# Antibody variants against a glyoxalase-like domain protein

The target is a glyoxalase-like domain protein from Planctomycetaceae: MRIEHFAIYAEDTIELADWYCEKFGLKVVFRNEQQPPVFFVADESGMSIEIIGRPPRAQPIDFGDVFHFAFIVDDFDATVAELTAKGVPFEDEIQFADGAVRICYFADPAGNRGQVVYRSQPL

The starting antibody Fv, with each chain numbered sequentially: VH: QVELVQSGAEVKKPGESLKISCKGSGYKFNYYWLGWVRQAPGKGLEWMGIIWPVTSLTRYSPSFQGQVTISADKSISTAYLQWSSLKASDTAMYYCARSGGYGSKSVLTYWGQGTLVTVSS VL: DIALTQPASVSGSPGQSITISCTGTSSDPGYKLVFSWYQQHPGKAPKLMIYEDSKRPSGVSNRFSGSKSGNTASLTISGLQAEDEADYYCSSLRTKKVAFVFGGGTKLTVL

Predicted starting complex, target first:
Amino acid sequence: MRIEHFAIYAEDTIELADWYCEKFGLKVVFRNEQQPPVFFVADESGMSIEIIGRPPRAQPIDFGDVFHFAFIVDDFDATVAELTAKGVPFEDEIQFADGAVRICYFADPAGNRGQVVYRSQPL
Amino acid sequence: QVELVQSGAEVKKPGESLKISCKGSGYKFNYYWLGWVRQAPGKGLEWMGIIWPVTSLTRYSPSFQGQVTISADKSISTAYLQWSSLKASDTAMYYCARSGGYGSKSVLTYWGQGTLVTVSS
Amino acid sequence: DIALTQPASVSGSPGQSITISCTGTSSDPGYKLVFSWYQQHPGKAPKLMIYEDSKRPSGVSNRFSGSKSGNTASLTISGLQAEDEADYYCSSLRTKKVAFVFGGGTKLTVL
């Protein structure tokens, strides 16, 4: 078995799907007829992010305590620079193991937490 | 239609505090960076800082780090620029500006009308 | 760190073409500059004229064109008109820490 997808939420699933496609080069691989519609967006690897409609929250999501997802990259500095130029709101870089792991977190417009990660030793 | 409406002109004395506002409408406030730009009388444009409204993540120009506070209240689609103690050298026009759409690079595409701040004895 | 240098002024006659230059410097090796241009008439907010080196926003005349060679951006205005008299600012995004940098501005006079 393998992981097929995970889900994130938005009030406006169309706008969030467009944001990921524009910023990260993902492609819509599925859309249904719900209101708001459910999207699956994916990269070349075939693993998908499901984007599900949810009502507005009275309380914001606590990014530190909830969850995040990650895009693994080969060239950390070049990728972060390119995505920053597109407007991805990266927090300051975090390193582990003397730079063997390098991470930048971001929050998408719907408040979901993601990261870009470099690993010298792939998982 | 995208619109940024700033608070009105201010006349202040040195040492006073001030908070000016920028209200966005006609777009999804959380989907764009919002920035503040200063223009002293007869001078060029100076970038002050930018905010991501979802988390209030801020990036300041080194010249303005610690000199002003940029904040946002996303529940009312409003960003703020705040001084704790004004100086005469803070006399300037202040613009808010929104970053470009999700189909373009980060640039300042839409601008507010400006807020003139005059600080004099 | 990035610094953007523009000439203080430029002039031209109606119907002519003029070019405003903007030269960037960066201390970061391998750093690629992406330029934008803003027009500002007296007492007005700036207006975006060129983004991503050469692209025009909707509603901006094709008399305005942008180009880049190395770290030098150029704004060319063809068929110069009286209303083109304004201040022009180049800008670039610092990709590290998401910061904009403006040039010092160029005053265009139409004679």

The structures and binding effects described here all come from a computer model's assessment of the interface, and none was measured.

1. What happens when heavy-chain S104K puts a lysine into CDR-H3? Prediction: binding is sharply reduced relative to the starting design, which is the first reference. Ser104 only grazes target Glu22 and Lys86, and with lysine the model cannot place the antibody reliably. Such faint contacts do not explain so large a loss.

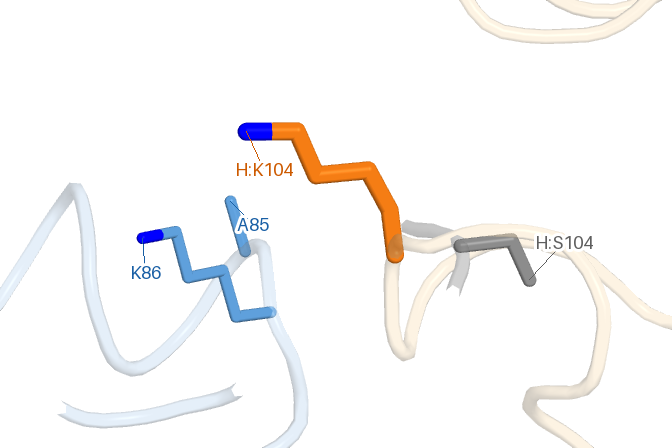
Heavy-chain S104K laid onto the reference pose near target Ala85 and Lys86, with the old side chain gray, the new one orange and target residues blue. These views use one predicted model apiece and draw its polar contacts as dashes; the text goes by what most predictions agree on, which may be fewer bonds.

2. Can methionine stand in for a CDR-H1 tryptophan in heavy-chain W33M? Prediction: the mutation is very damaging. Trp33 rests against target Gly87 and Pro89 and forms a hydrogen bond with the Gly87 backbone, whereas the variant has no dependable binding mode. Methionine is hydrophobic but has neither a flat ring nor a hydrogen-bond donor in its side chain, and either omission could matter.

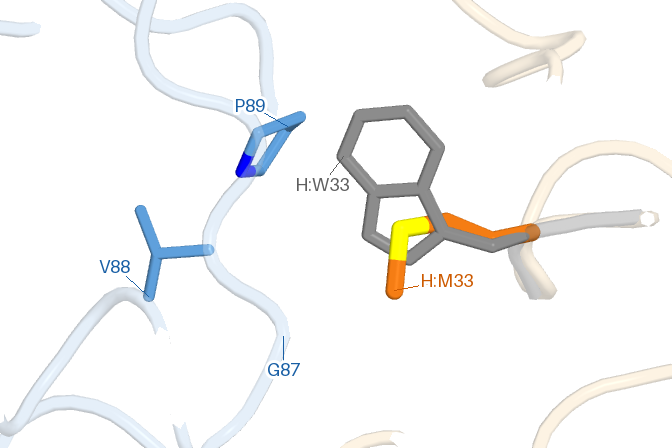
Heavy-chain W33M superimposed on the reference pose, with target Gly87, Val88 and Pro89.

3. What does heavy-chain L57V do in CDR-H2? Prediction: affinity falls steeply. Leu57 lies against target Pro89, and with valine the arrangement of the complex becomes uncertain. Valine is shorter and branches closer to the backbone, so it may be the wrong shape to meet the proline ring.

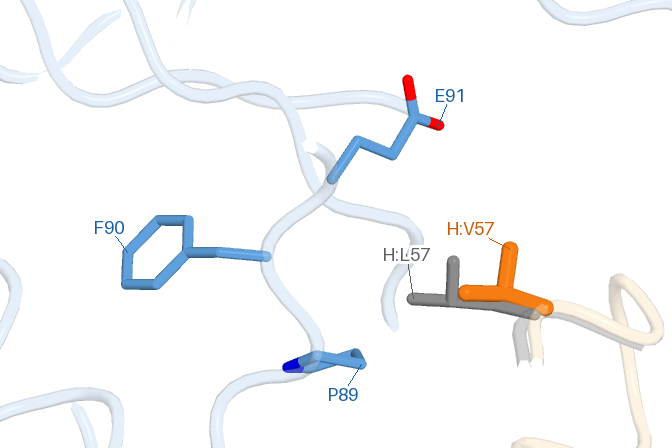
Heavy-chain L57V overlaid on the reference pose beside target Pro89, Phe90 and Glu91.

4. How does heavy-chain Y102V, in CDR-H3, compare with the reference? Prediction: it is far inferior by the score. Tyr102 spreads across target Asp18, Trp19 and Glu22, while the valine variant cannot be docked with confidence. In this background, a small branched side chain probably covers too little of that surface.

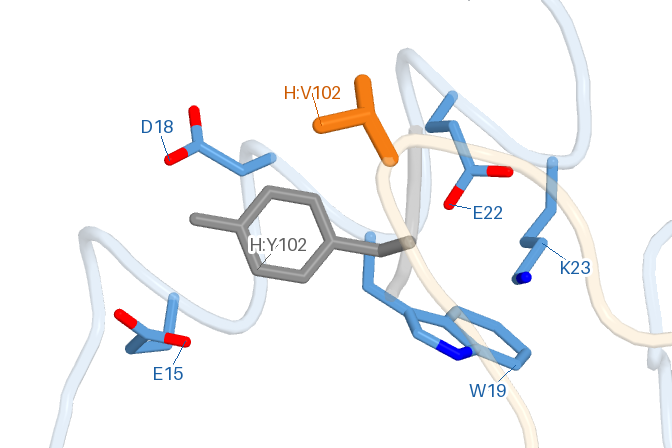
Heavy-chain Y102V placed on the reference pose, with target Glu15, Asp18, Trp19, Glu22 and Lys23.

5. What follows from light-chain T95Q in CDR-L3? Prediction: binding is greatly reduced. Thr95 sits against Ala81 in a target helix, and the glutamine variant settles into no convincing position. A flexible polar side chain may be a poor partner for alanine's methyl group, although there are no reliable new contacts to check that against.

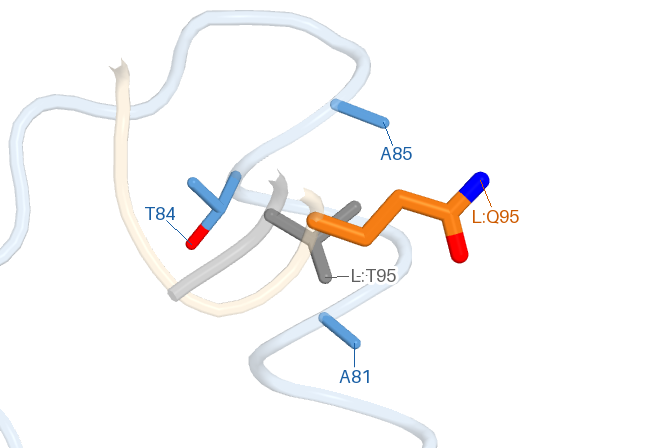
Light-chain T95Q laid onto the reference pose next to target Ala81, Thr84 and Ala85.

6. How does exchanging one aromatic for another, heavy-chain W52F, play out? Prediction: the exchange is highly damaging. In CDR-H2, Trp52 contacts target Pro89 and Pro109 and hydrogen-bonds to the backbone of target Ala107. With phenylalanine, the model finds no trustworthy complex. The smaller ring cannot donate that bond and may bridge the prolines less well.

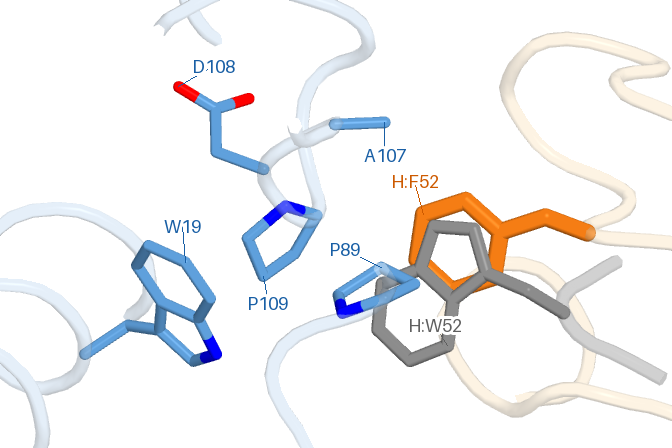
Heavy-chain W52F among target Trp19, Pro89, Ala107, Asp108 and Pro109.

7. What if heavy-chain W33T introduces a small polar residue? Prediction: affinity falls a long way. The tryptophan's contacts with target Gly87 and Pro89 give way to an unresolved interface. Threonine can donate a hydrogen bond but has little reach. Taken with methionine, it suggests that this site needs the large indole ring.

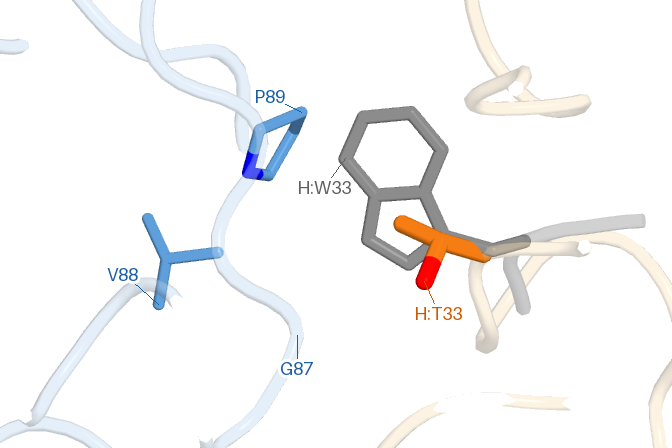
Heavy-chain W33T beside target Gly87, Val88 and Pro89.

8. What comes of lengthening a CDR-H3 side chain with heavy-chain S99M? Prediction: binding is improved, and this variant becomes the reference. Ser99 has no consistent contact with the target, while Met99 just reaches target Gly87. Elsewhere, target Glu22 loses both its packing with heavy-chain Tyr102 and its hydrogen bond to the heavy-chain Gly103 backbone. Methionine may fill space and resettle the loop, but the contacts alone do not account for the gain.

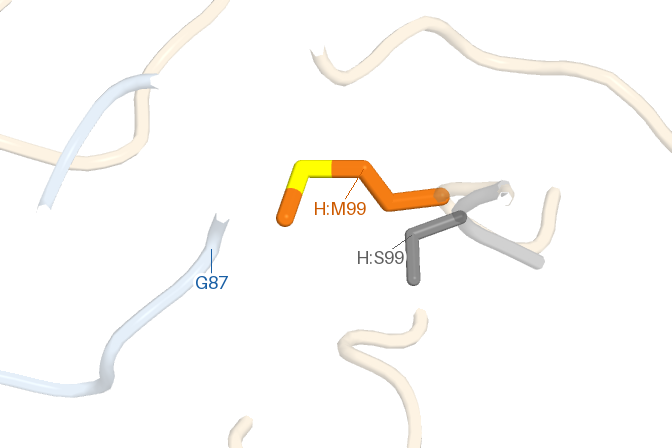
Heavy-chain S99M with target Gly87.

9. With Met99 carried forward, how does heavy-chain W52M fare? Prediction: it is much inferior to the new reference by the score. Where Trp52 engaged target Pro89, Pro109 and the Ala107 backbone, no reliable interface emerges. A flexible thioether presumably replaces neither the broad ring face nor its hydrogen bond.

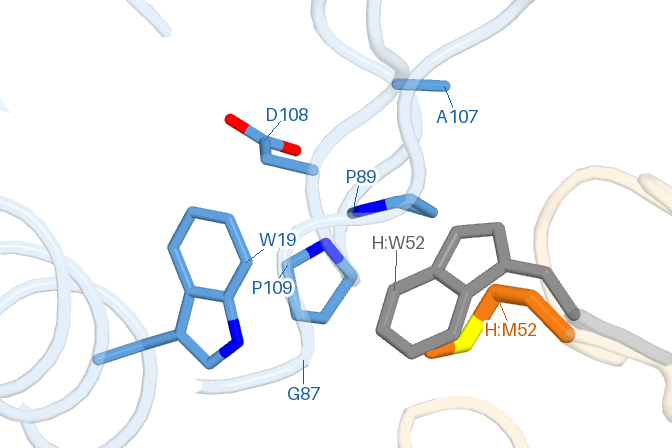
Heavy-chain W52M overlaid on the reference pose, with target Trp19, Gly87, Pro89, Ala107, Asp108 and Pro109.

10. What does heavy-chain W52F do in the Met99 background? Prediction: binding is again severely reduced. The antibody's placement becomes doubtful once Trp52 no longer links the target's prolines and Ala107 backbone. The same result in two backgrounds suggests that aromatic character alone is insufficient here.

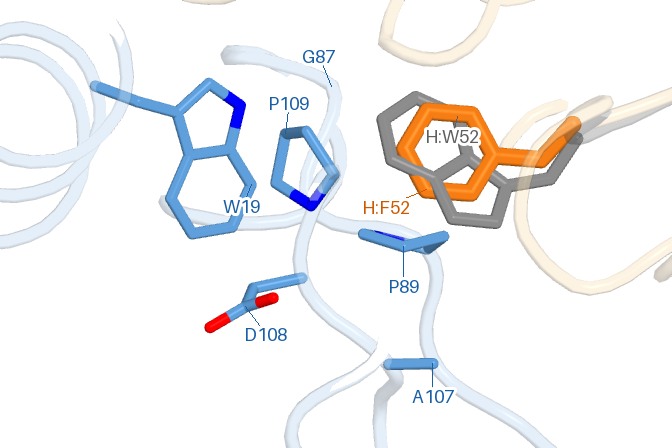
Heavy-chain W52F superimposed on the reference pose near target Trp19, Gly87, Pro89, Ala107, Asp108 and Pro109.

11. What is the effect of a positive charge in CDR-H1, through heavy-chain Y31R? Prediction: affinity falls sharply. Tyr31 nestles against target Glu15, Leu16, Trp19 and Pro109, with a hydrogen bond to the Leu16 backbone. Arg31 keeps the Glu15 and Trp19 contacts and adds a salt bridge to target Glu22, but it loses Leu16 and Pro109, and the antibody shifts. The new charge pair apparently cannot make up for the ring's fit in this largely hydrophobic patch.

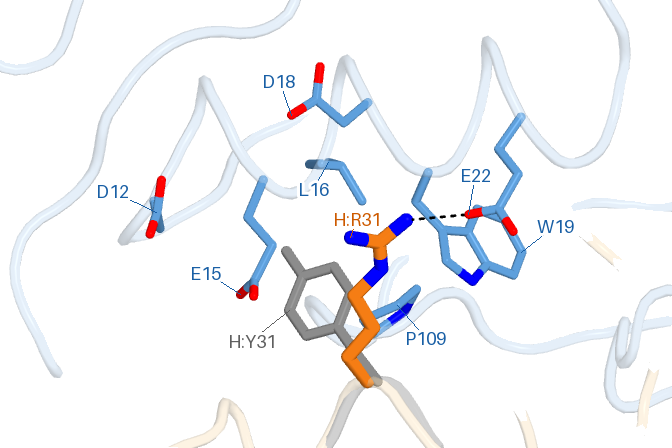
Heavy-chain Y31R with target Asp12, Glu15, Leu16, Asp18, Trp19, Glu22 and Pro109.

12. How does the interface respond to light-chain T95L? Prediction: the mutation is tolerated, with binding essentially unchanged, and it is not carried forward. In the current reference, Thr95 no longer touches the target consistently. Leu95 reaches target Ala85, but the backbone hydrogen bond between that alanine and heavy-chain Ser106 disappears. The gain and loss may cancel.

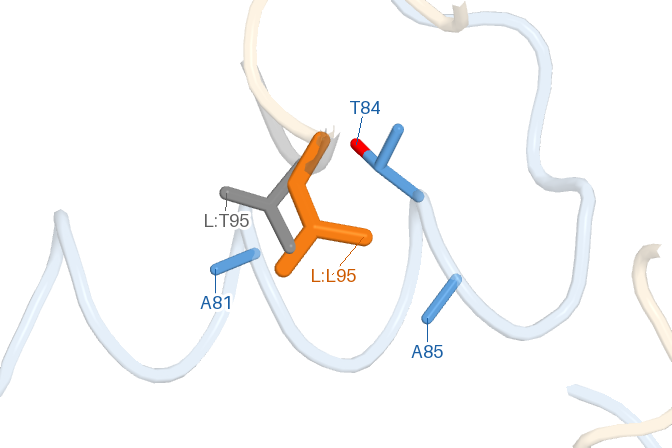
Light-chain T95L beside target Ala81, Thr84 and Ala85.

13. What does the pair heavy-chain Y102L/light-chain T95H do? Prediction: the combination is advantageous, and both mutations join Met99 in the reference. Heavy-chain position 102 makes no lasting target contact before or after, so its tyrosine may be more dispensable than when valine was tried. Light-chain His95 brushes target Ala81, where Thr95 had no regular partner, and neighbouring light-chain Lys96 now rests on Ala81 too. Neither mutation was tried alone, so the credit cannot be divided.

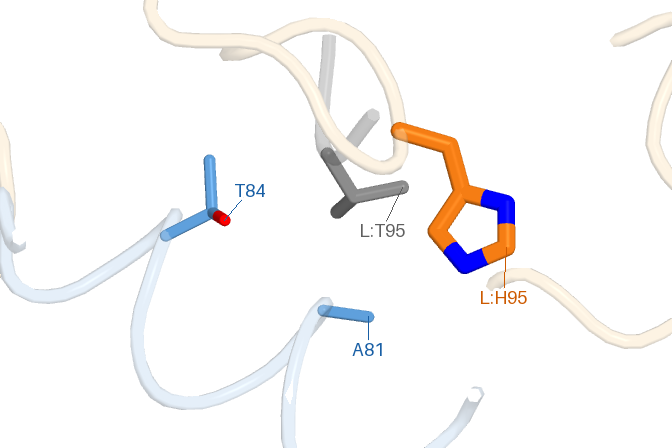
Light-chain T95H with target Ala81 and Thr84.

14. How does heavy-chain S104K behave on this reference? Prediction: affinity rises, and the lysine is kept. Ser104 lies against target Lys86, whereas Lys104 only skims it, so the contacts offer no clear reason for the improvement. The same mutation was very damaging in the starting design. The intervening changes, two of them in the same loop, may have given lysine different surroundings.

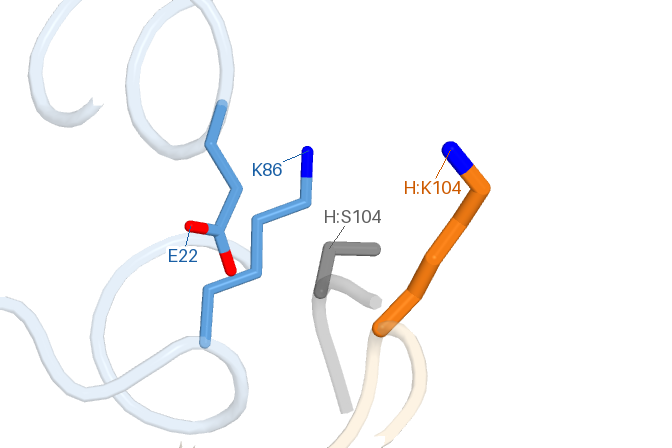
Heavy-chain S104K near target Glu22 and Lys86.

15. What results from heavy-chain L57I/light-chain K97D? Prediction: binding is greatly reduced. In the reference, heavy-chain Leu57 meets target Pro89 and light-chain Lys97 lightly touches target Thr84, but the variant has no well-defined bound position. Isoleucine branches near the backbone as valine does, which would fit a need for leucine's shape. The charge reversal in CDR-L3 could equally be responsible.

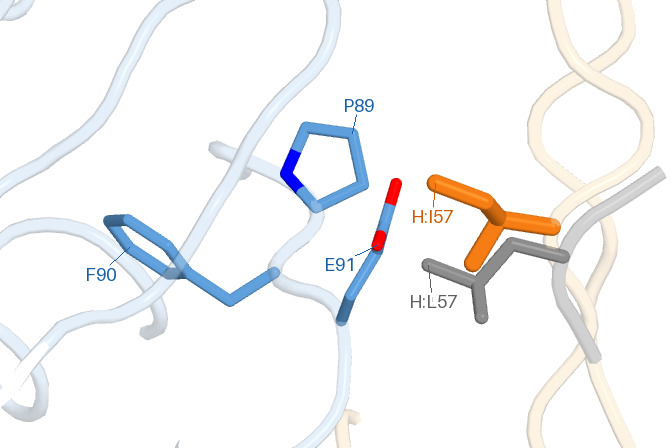
Heavy-chain L57I beside target Pro89, Phe90 and Glu91.

16. What does a larger hydrophobic residue bring in light-chain L93W? Prediction: the variant is far inferior by the score. Both Leu93 and Trp93 contact target Ala85, but light-chain Lys96 loses its hold on target Ala81. The bulky ring gains no new partner and may push CDR-L3 out of position along the helix.

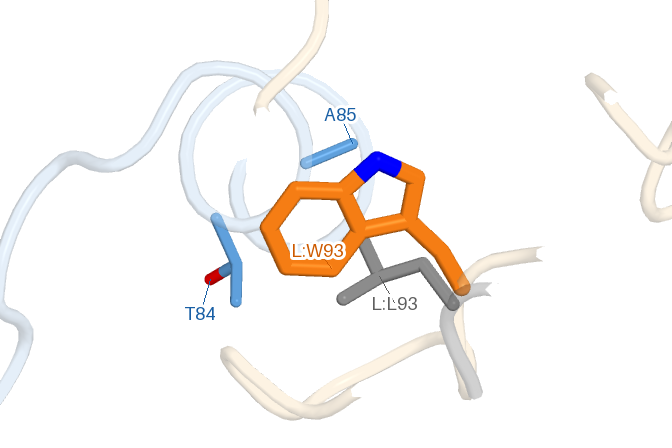
Light-chain L93W next to target Thr84 and Ala85.

The best design is variant 14, which carries heavy-chain S99M/Y102L/S104K and light-chain T95H. Its interface is modelled with confidence, and its predicted binding is much improved over the start.

Its sequence is: VH: QVELVQSGAEVKKPGESLKISCKGSGYKFNYYWLGWVRQAPGKGLEWMGIIWPVTSLTRYSPSFQGQVTISADKSISTAYLQWSSLKASDTAMYYCARMGGLGKKSVLTYWGQGTLVTVSS VL: DIALTQPASVSGSPGQSITISCTGTSSDPGYKLVFSWYQQHPGKAPKLMIYEDSKRPSGVSNRFSGSKSGNTASLTISGLQAEDEADYYCSSLRHKKVAFVFGGGTKLTVL

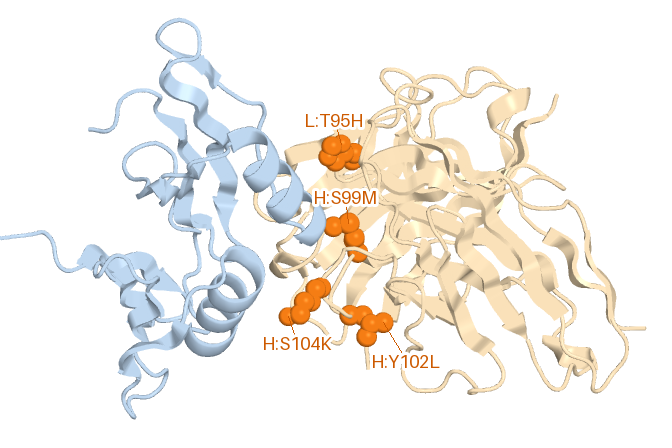
The whole final complex, with the target pale blue, the antibody pale orange and side chains that differ from the start as orange spheres.

The predictions favor a binder that lays large rings and shaped hydrophobic side chains over target Gly87, Pro89 and Pro109. Heavy-chain positions 33 and 52 prefer tryptophan, which combines packing with a hydrogen bond to the target backbone. Heavy-chain position 57 prefers leucine, and heavy-chain Tyr31 suits the patch around target Leu16 and Trp19. Salt bridges from heavy-chain Lys28 to target Asp12 and from heavy-chain Arg59 to target Asp92 appear in both the starting and final models, though neither was tested.

Along the target helix bearing Ala81 and Ala85, the favored design uses light-chain Leu93 and Lys96 for packing and heavy-chain Ser106 for hydrogen bonding. The predictions also favor heavy-chain Met99, then heavy-chain Leu102 together with light-chain His95, and, in that background, heavy-chain Lys104, although these residues touch the target little or not at all. They argue against shrinking either tryptophan, trading heavy-chain Tyr31 for a salt bridge, or putting tryptophan at light-chain position 93, and probably against any side chain that branches near the backbone at heavy-chain position 57.